Binder replacements against a lysozyme inhibitor LprI-like protein

The target was the lysozyme inhibitor LprI-like N-terminal domain-containing protein from Methylobacteriaceae.

Target sequence: MKRRLFVGLTAFLITAGPATADDPCTGATQMDLNACAGAAYDRADATMNQAYTRLMKQISPRAKDGLRVAQKAWLPFRDASCALEAMGVEGGSMQPQVRADCLARVTAARTSVLNGYLTCSEGDVSCVGRFSE

Starting minibinder sequence: QPAFFSADQLFYLARRLARDPGDPRLRRQFAAVARAYGHDLTPAERRRLRRILAANDDRFLAYFDD

A model of the two together, with the target as the first chain:
């Protein structure tokens, strides 16, 4: 009579699932705060680029040219604005955090403007999404 | 490792909370930094922080009652 003892394979318990610095936004060190702010900017930038791409697919050829010009002008404006806001922490360990926080905020504001171009109110003659040429 | 803690970080986060008090990520950051370093604040720094928070949103004052 063959009785196979089935030794139950206990799931390998990783009991030290460390709340590591895998998510820097849960930490309190300056490195964590810098990384968290950088990640917030990366998301804001991605969201803006998605809004820009959606807009480019739906607006007239002439409006596309105008939007390219406006976006090219906006990029150095964003960089200069955030360099100004970070000036008080220049050369310090908080500088990456303050700069990235500014970049995220200014980029989110730009996204709102771009999204507004596709949600034209009735009678809004200035709304980019209604242009036929 | 000695991360130099500065009251400037808490002042900075408090001013950001004043502008966007509903940001859940910013609230968690403020809470984490306040728990880690709030006991090291001088009485003057603590009073300044309370003025910043109370001027815009007083729900964060509890971080400095303990």
């Amino acid at each position: 009579m063959k009785r196979r003892l089935f030794v139950g394979l206990t799931a390998f318990l990783i009991t030290a699932g460390p709340a590591t610095a895998d998510d820097p936004c849960t930490g309190a060190t300056q490195m964590d705060l810098n990384a968290c702010a950088g990640a917030a900017y990366d998301r804001a930038d991605a969201t803006m680029n998605q809004a820009y791409t959606r807009l480019m697919k739906q607006i007239s050829p002439r409006a596309k040219d105008g939007l390219r010009v406006a976006q090219k002008a906006w990029l150095p404006f964003r960089d200069a604005s955030c360099a100004l806001e970070a000036m008080g922490v220049e050369g310090g360990s908080m500088q990456p955090q303050v700069r990235a926080d500014c970049l995220a905020r200014v980029t989110a504001a730009r996204t709102s403007v771009l999204n507004g171009y596709l949600t034209c109110s009735e009678g809004d003659v200035s709304c980019v999404g209604r242009f036929s040429e | 490792q000695p991360a130099f803690f500065s009251a400037d970080q808490l002042f900075y986060l408090a001013r950001r909370l004043a502008r966007d008090p509903g940001d859940p990520r910013l609230r968690r950051q403020f809470a984490a930094v306040a728990r880690a370093y709030g006991h090291d604040l001088t009485p003057a720094e603590r009073r300044r922080l309370r003025r910043i928070l109370a001027a815009n949103d007083d729900r964060f004052l509890a971080y400095f009652d303990d």

All structures were computed, and every outcome came from comparing predicted interfaces, not from measurement.

1. The first variant combined Pro2Arg, in the binder's N-terminal loop, with Ala31Arg in helix 2. Neither original residue had a steady contact with the target. Predicted affinity was essentially unchanged, and the starting design remained the incumbent. Neither arginine found a partner, which probably explains the lack of effect.

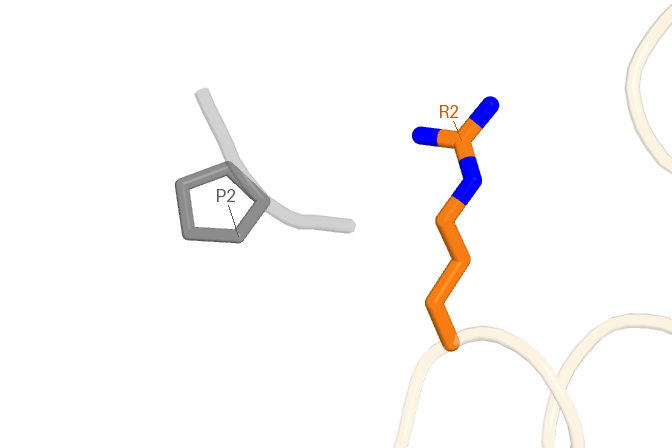
Pro2Arg, with the old side chain gray and the new one orange; target residues, blue in the close-ups, are too distant to appear here. Throughout, dashed lines are the polar contacts of just the one model drawn; a bond that most other predictions lack is treated as absent in the text.

2. Gln9Thr in helix 1 was paired with Tyr37Ile in helix 2. Gln9 had hydrogen-bonded to target Gln30 and Gln97 and rested against Leu33 and Met94, while Tyr37 touched target Ala28. Predicted affinity was lower, and the pair was dropped. The variant could not be placed reliably, but threonine may have been too short to reach glutamine's partners.

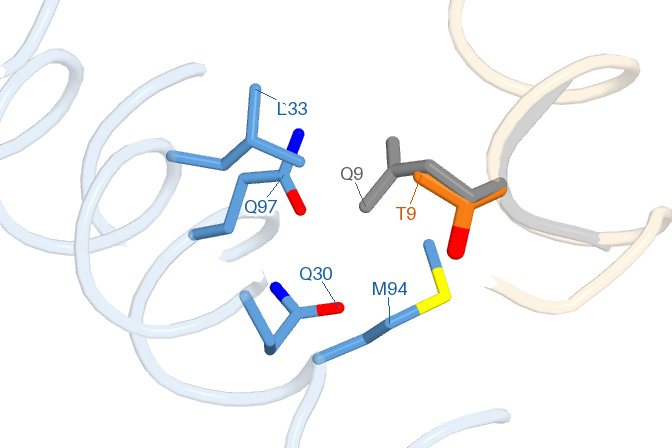
Gln9Thr, overlaid on the earlier pose, with target Gln30, Leu33, Met94 and Gln97.

3. Pro2Arg returned alongside Arg25Thr in helix 2. Pro2 had no partner, whereas Arg25 lay against target Cys25 and Cys36, close to the positive Arg43. The pair was predicted to boost binding, and this variant became the incumbent. Thr25 still touched target Cys25, and Arg2 remained free. Relief of charge repulsion was a plausible reason, although Arg25Thr was never tested alone.

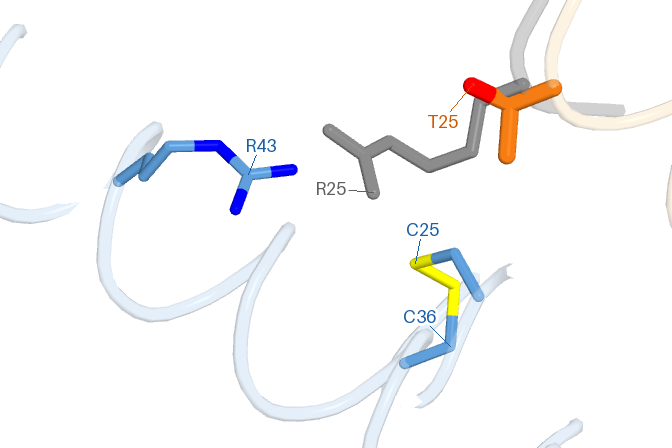
Arg25Thr beside target Cys25, Cys36 and Arg43.

4. Ala3Glu, Phe4Tyr and Phe5Ser altered loop residues that lacked steady contacts, and Tyr37Arg replaced the ring lying on target Ala28. Predicted affinity was higher, so all four were carried forward. The binder shifted: Tyr4 settled against target Val89, Gly92 and Met94, Glu3 hydrogen-bonded to target Ser93, and Arg37 bonded to the backbone of target Ala28. Binder Gln1 also reached target Gly92 and Ser93, and binder Arg2 paired backbone to backbone with that serine. This new meeting of loops probably helped, though no single replacement could be credited.

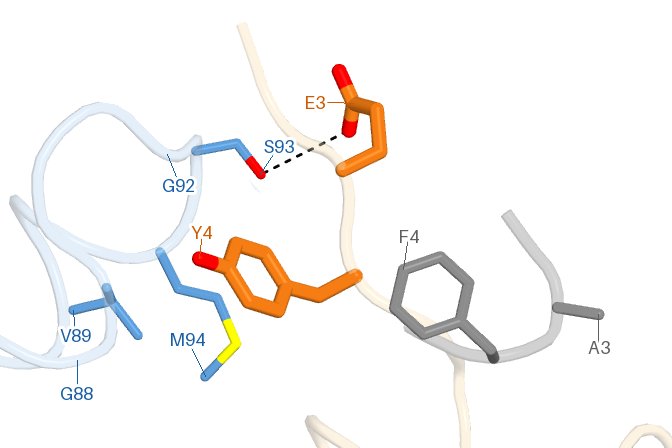
Phe4Tyr and Ala3Glu in the new pose, with target Val89, Gly92, Ser93 and Met94.

5. Gln1Tyr, Arg2Tyr and Glu3Arg changed the loop residues touching target Gly92 and Ser93, while Gln9Asn shortened the amide bonded to target Gln30 and Gln97. Predicted affinity was far lower, and the incumbent stood. No dependable binding arrangement emerged, perhaps because two groups of hydrogen bonds were disturbed at once.

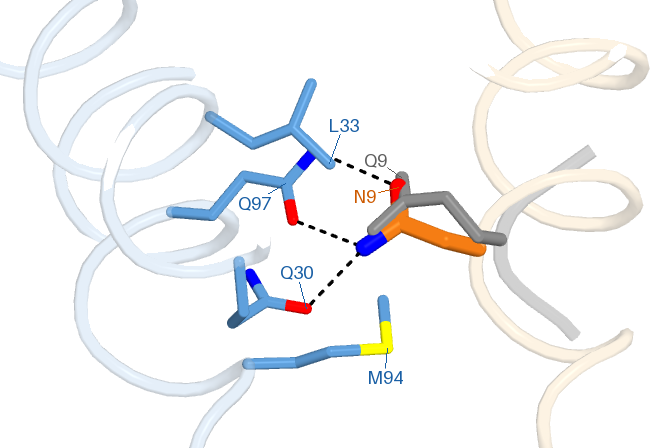
Gln9Asn among target Gln30, Leu33, Met94 and Gln97.

6. Phe30Leu in helix 2 and Arg59Glu in a loop replaced residues with no steady target contact. Together they were predicted to boost binding, and both were kept. Neither new residue touched the target, and binder Arg16 now lay near the like-charged target Arg105. The contacts did not explain the gain.

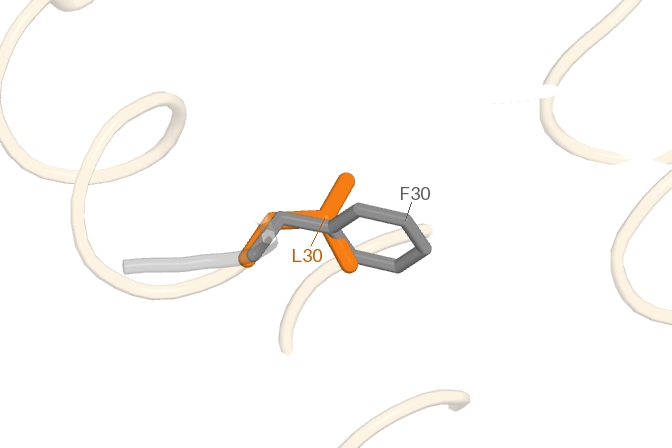
Phe30Leu, with no target residue near enough to draw.

7. Pro24Asp introduced a negative charge in helix 2, where proline had no target partner. Predicted affinity stayed about level, and the proline was retained. Aspartate made no steady contact either, suggesting that the position mattered little to recognition.

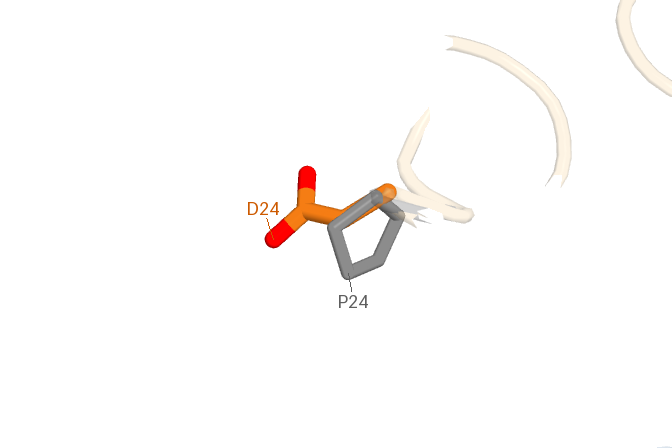
Pro24Asp, with no target residue in drawing range.

8. Gln29Asn shortened a helix 2 residue that hydrogen-bonded to the backbone of target Leu33 and lay against Leu33 and Cys36. The replacement was predicted to leave binding much the same and was not adopted. Asn29 still touched target Leu33 but bonded to the backbone of Cys25 instead. Exchanging one backbone partner for another apparently sufficed, even though binder Thr25 and Arg28 lost their packing against target Ala40 and Cys25, respectively.

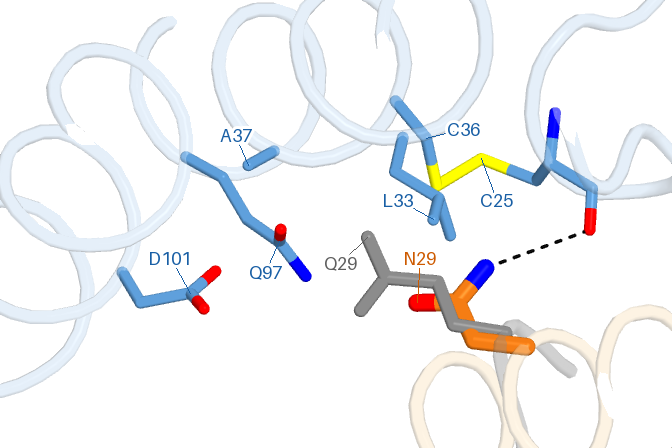
Gln29Asn near target Cys25, Leu33 and Cys36.

9. Val33Thr put a hydroxyl on a helix 2 side chain nestled against target Ala28 and Leu33. Predicted affinity hardly moved, so valine stayed. The similarly shaped threonine only grazed both residues, implying that snug packing here was not essential.

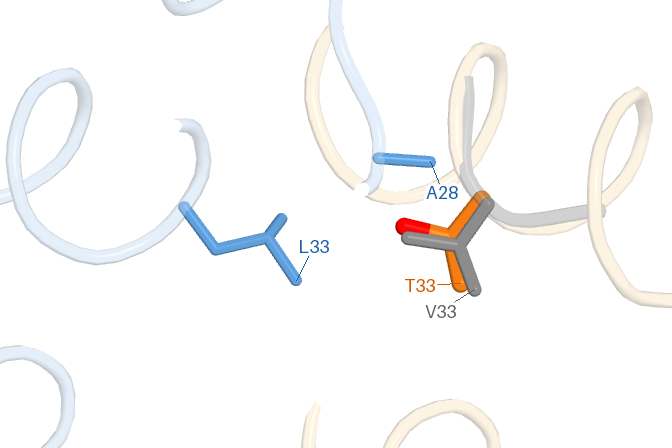
Val33Thr facing target Ala28 and Leu33.

10. Tyr12Trp and Arg16Tyr in helix 1 accompanied Leu26Val and Ala32Gly in helix 2. Tyr12 had covered target Met94, Gln97 and Val98 and hydrogen-bonded to Asp101. Arg16 sat near target Arg105, Leu26 brushed target Asp101, and Ala32 touched target Thr26. The set was predicted to diminish binding sharply and was discarded. The binder's placement was uncertain; bulkier rings or a helix loosened by glycine could have contributed.

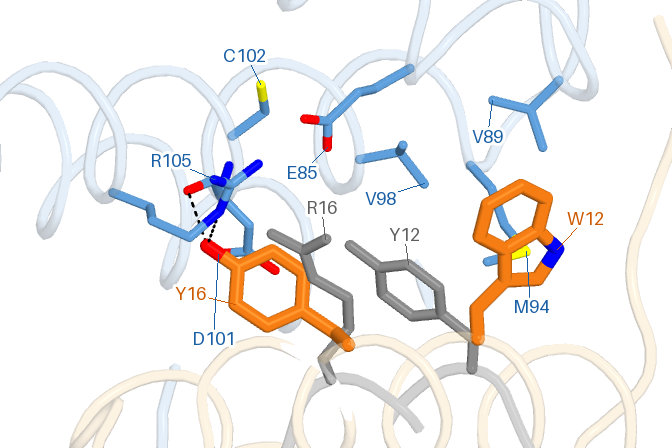
Tyr12Trp and Arg16Tyr with target Met94, Val98, Asp101 and Arg105.

11. Tyr12Trp was next combined with Arg28Phe in helix 2. Tyr12 had bonded to target Asp101, and Arg28 had formed a salt bridge with target Asp23 while touching Cys25. Predicted affinity was far lower than the incumbent's. Both new rings preserved the packing, but the hydrogen bond and salt bridge vanished, as did the bond from binder Gln9 to target Gln97. Nonpolar contact seemingly could not substitute for these polar links.

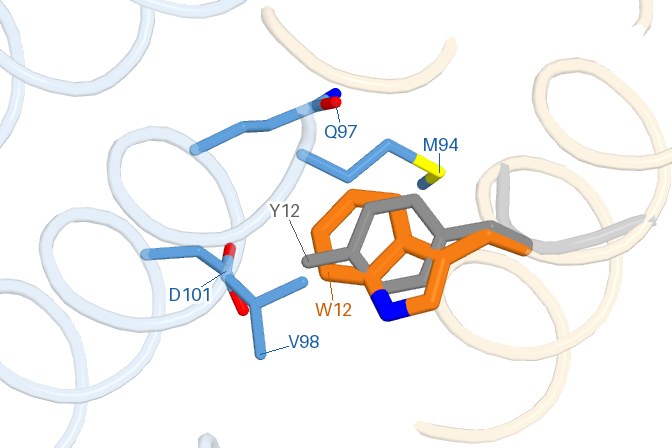
Tyr12Trp in the new pose, against target Met94, Gln97, Val98 and Asp101.

12. Arg2Met and Glu3Ala replaced loop residues that hydrogen-bonded to target Ser93, Arg2 doing so through its backbone. The pair was predicted to diminish binding greatly and was rejected. Met2 only skimmed target Gly91, Gly92 and Ser93, and Ala3 had no steady partner. The original side chains may have helped hold the backbone in position for bonding.

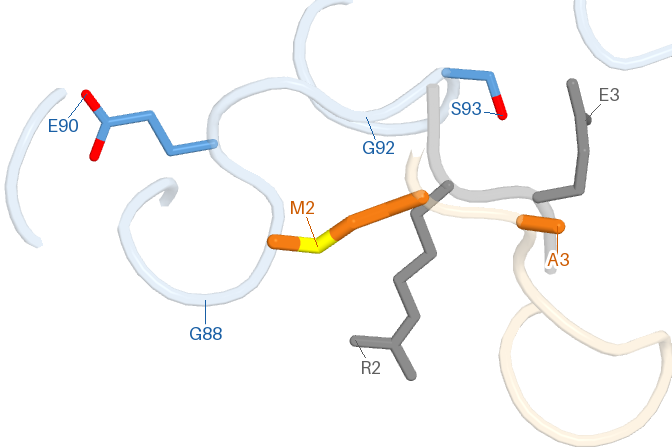
Arg2Met and Glu3Ala beside target Gly88, Glu90, Gly92 and Ser93.

13. Tyr4Gly removed the loop's ring from target Val89, Gly92 and Met94, and Gln9Glu put a charge on the partner of target Gln30 and Gln97. Predicted affinity was much lower, and neither was kept. Gly4 bonded to target Ser93 through its backbone, but binder Glu3 lost its bond there. Glu9 held target Gln97 and Leu33 but not Gln30. Lost ring packing and lost hydrogen bonds were both plausible causes.

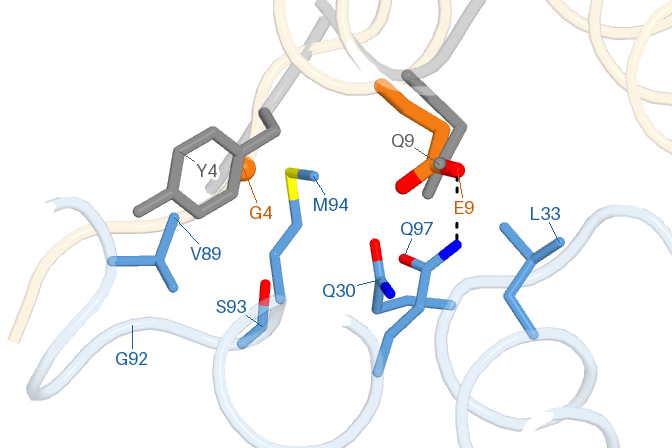
Gln9Glu and Tyr4Gly with target Gln30, Val89, Ser93, Met94 and Gln97.

14. Glu3Gln neutralized the loop residue bonded to target Ser93, and Val33Ile enlarged the side chain on target Ala28 and Leu33. The variant had lower predicted affinity and was set aside. Both new residues made only glancing contact with those partners. Since looser packing at binder position 33 was tolerated in variant 9, the missing hydrogen bond was a reasonable suspect, though isoleucine's bulk could also have mattered.

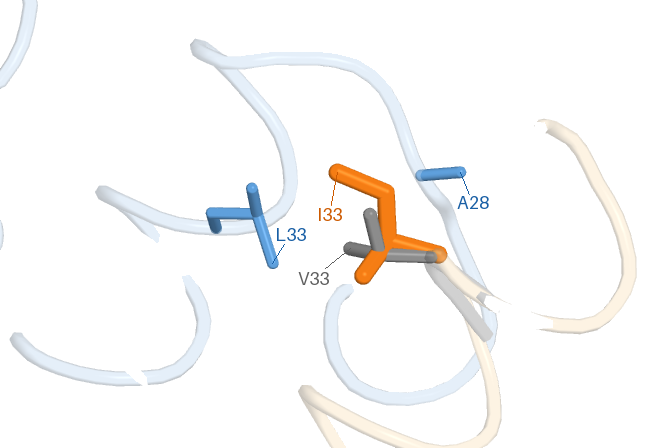
Val33Ile next to target Ala28 and Leu33.

15. Gln1Asn and Tyr4His changed the loop, where Gln1 touched target Gly92 and Ser93 and Tyr4 covered target Val89, Gly92 and Met94. They were predicted to diminish binding, leaving the incumbent in place. His4 kept tyrosine's partners, and the loop gained bonds to the target backbone. However, binder Glu3 lost target Ser93, and binder Gln9 lost target Leu33 and Gln97. Rearranging the loop may have cost contacts on helix 1.

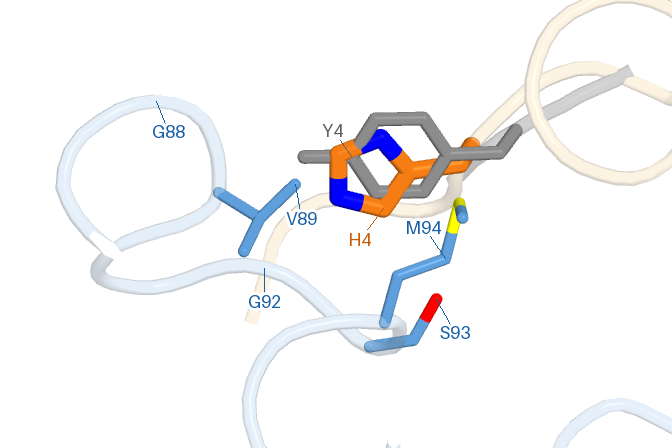
Tyr4His with target Val89, Gly92, Ser93 and Met94.

16. Gln9Ser came with Gln29Glu, Arg35Phe and Arg37Glu in helix 2. Gln9 had bonded to target Gln30 and Gln97, and Gln29 to the backbone of target Leu33; the arginines lightly touched target Thr26 and Ala28, respectively. Predicted affinity was far lower, and the set was dropped. No trustworthy pose resulted. Serine's short reach, or added negative charge near an acidic target surface, might have been responsible.

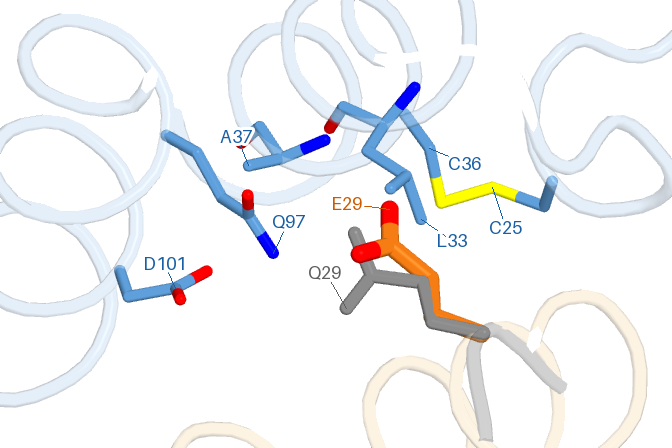
Gln29Glu, overlaid on the earlier pose, near target Cys25, Leu33, Cys36 and Asp101.

17. Leu26Ile moved the branch point of a helix 2 side chain that just brushed target Asp101. Predicted affinity was higher, and the variant became the incumbent. Ile26 had no steady target contact, so the interface offered no clear explanation.

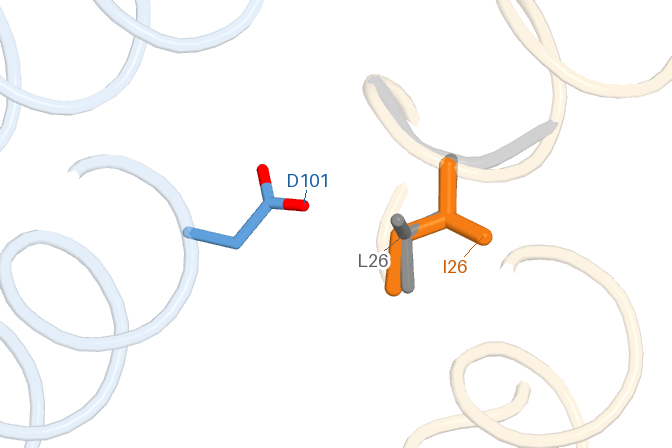
Leu26Ile with target Asp101.

Variant 17 was the best design overall, with far higher predicted affinity than the start and a confidently modelled interface. It carried Pro2Arg, Ala3Glu, Phe4Tyr, Phe5Ser, Arg25Thr, Leu26Ile, Phe30Leu, Tyr37Arg and Arg59Glu.

Final sequence: QREYSSADQLFYLARRLARDPGDPTIRRQLAAVARARGHDLTPAERRRLRRILAANDDEFLAYFDD

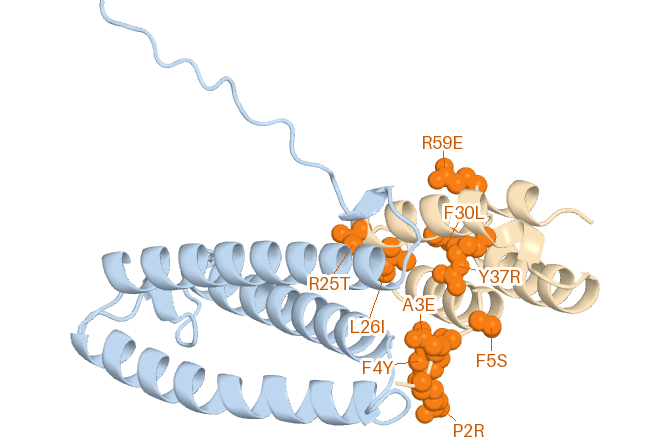
The final complex, with the target pale blue, the binder pale orange and the side chains that differ from the start as orange spheres.

The predictions favored a binder that engaged this target through its N-terminal loop and two helices. In the loop, they favored Arg2 and an acidic Glu3 bonding to target Ser93, with a tyrosine at position 4 covering target Val89, Gly92 and Met94. On helix 1, they favored a long, neutral amide at position 9 for target Gln30 and Gln97, and a tyrosine at position 12 that combined packing with a hydrogen bond to target Asp101. Binder Arg16 formed a salt bridge with that same aspartate.

On helix 2, the preferred design had a small, uncharged residue at position 25, an arginine at 28 for target Asp23, an amide of either length at 29, and valine or threonine at 33. Binder Ile26, and Leu30 together with Glu59, were favored for reasons the contacts did not reveal. The predictions argued against a positive charge near target Arg43, shortening or charging binder Gln9, loosening the loop, and trading polar links for aromatic bulk, although each of these warnings rested on replacements made in combination.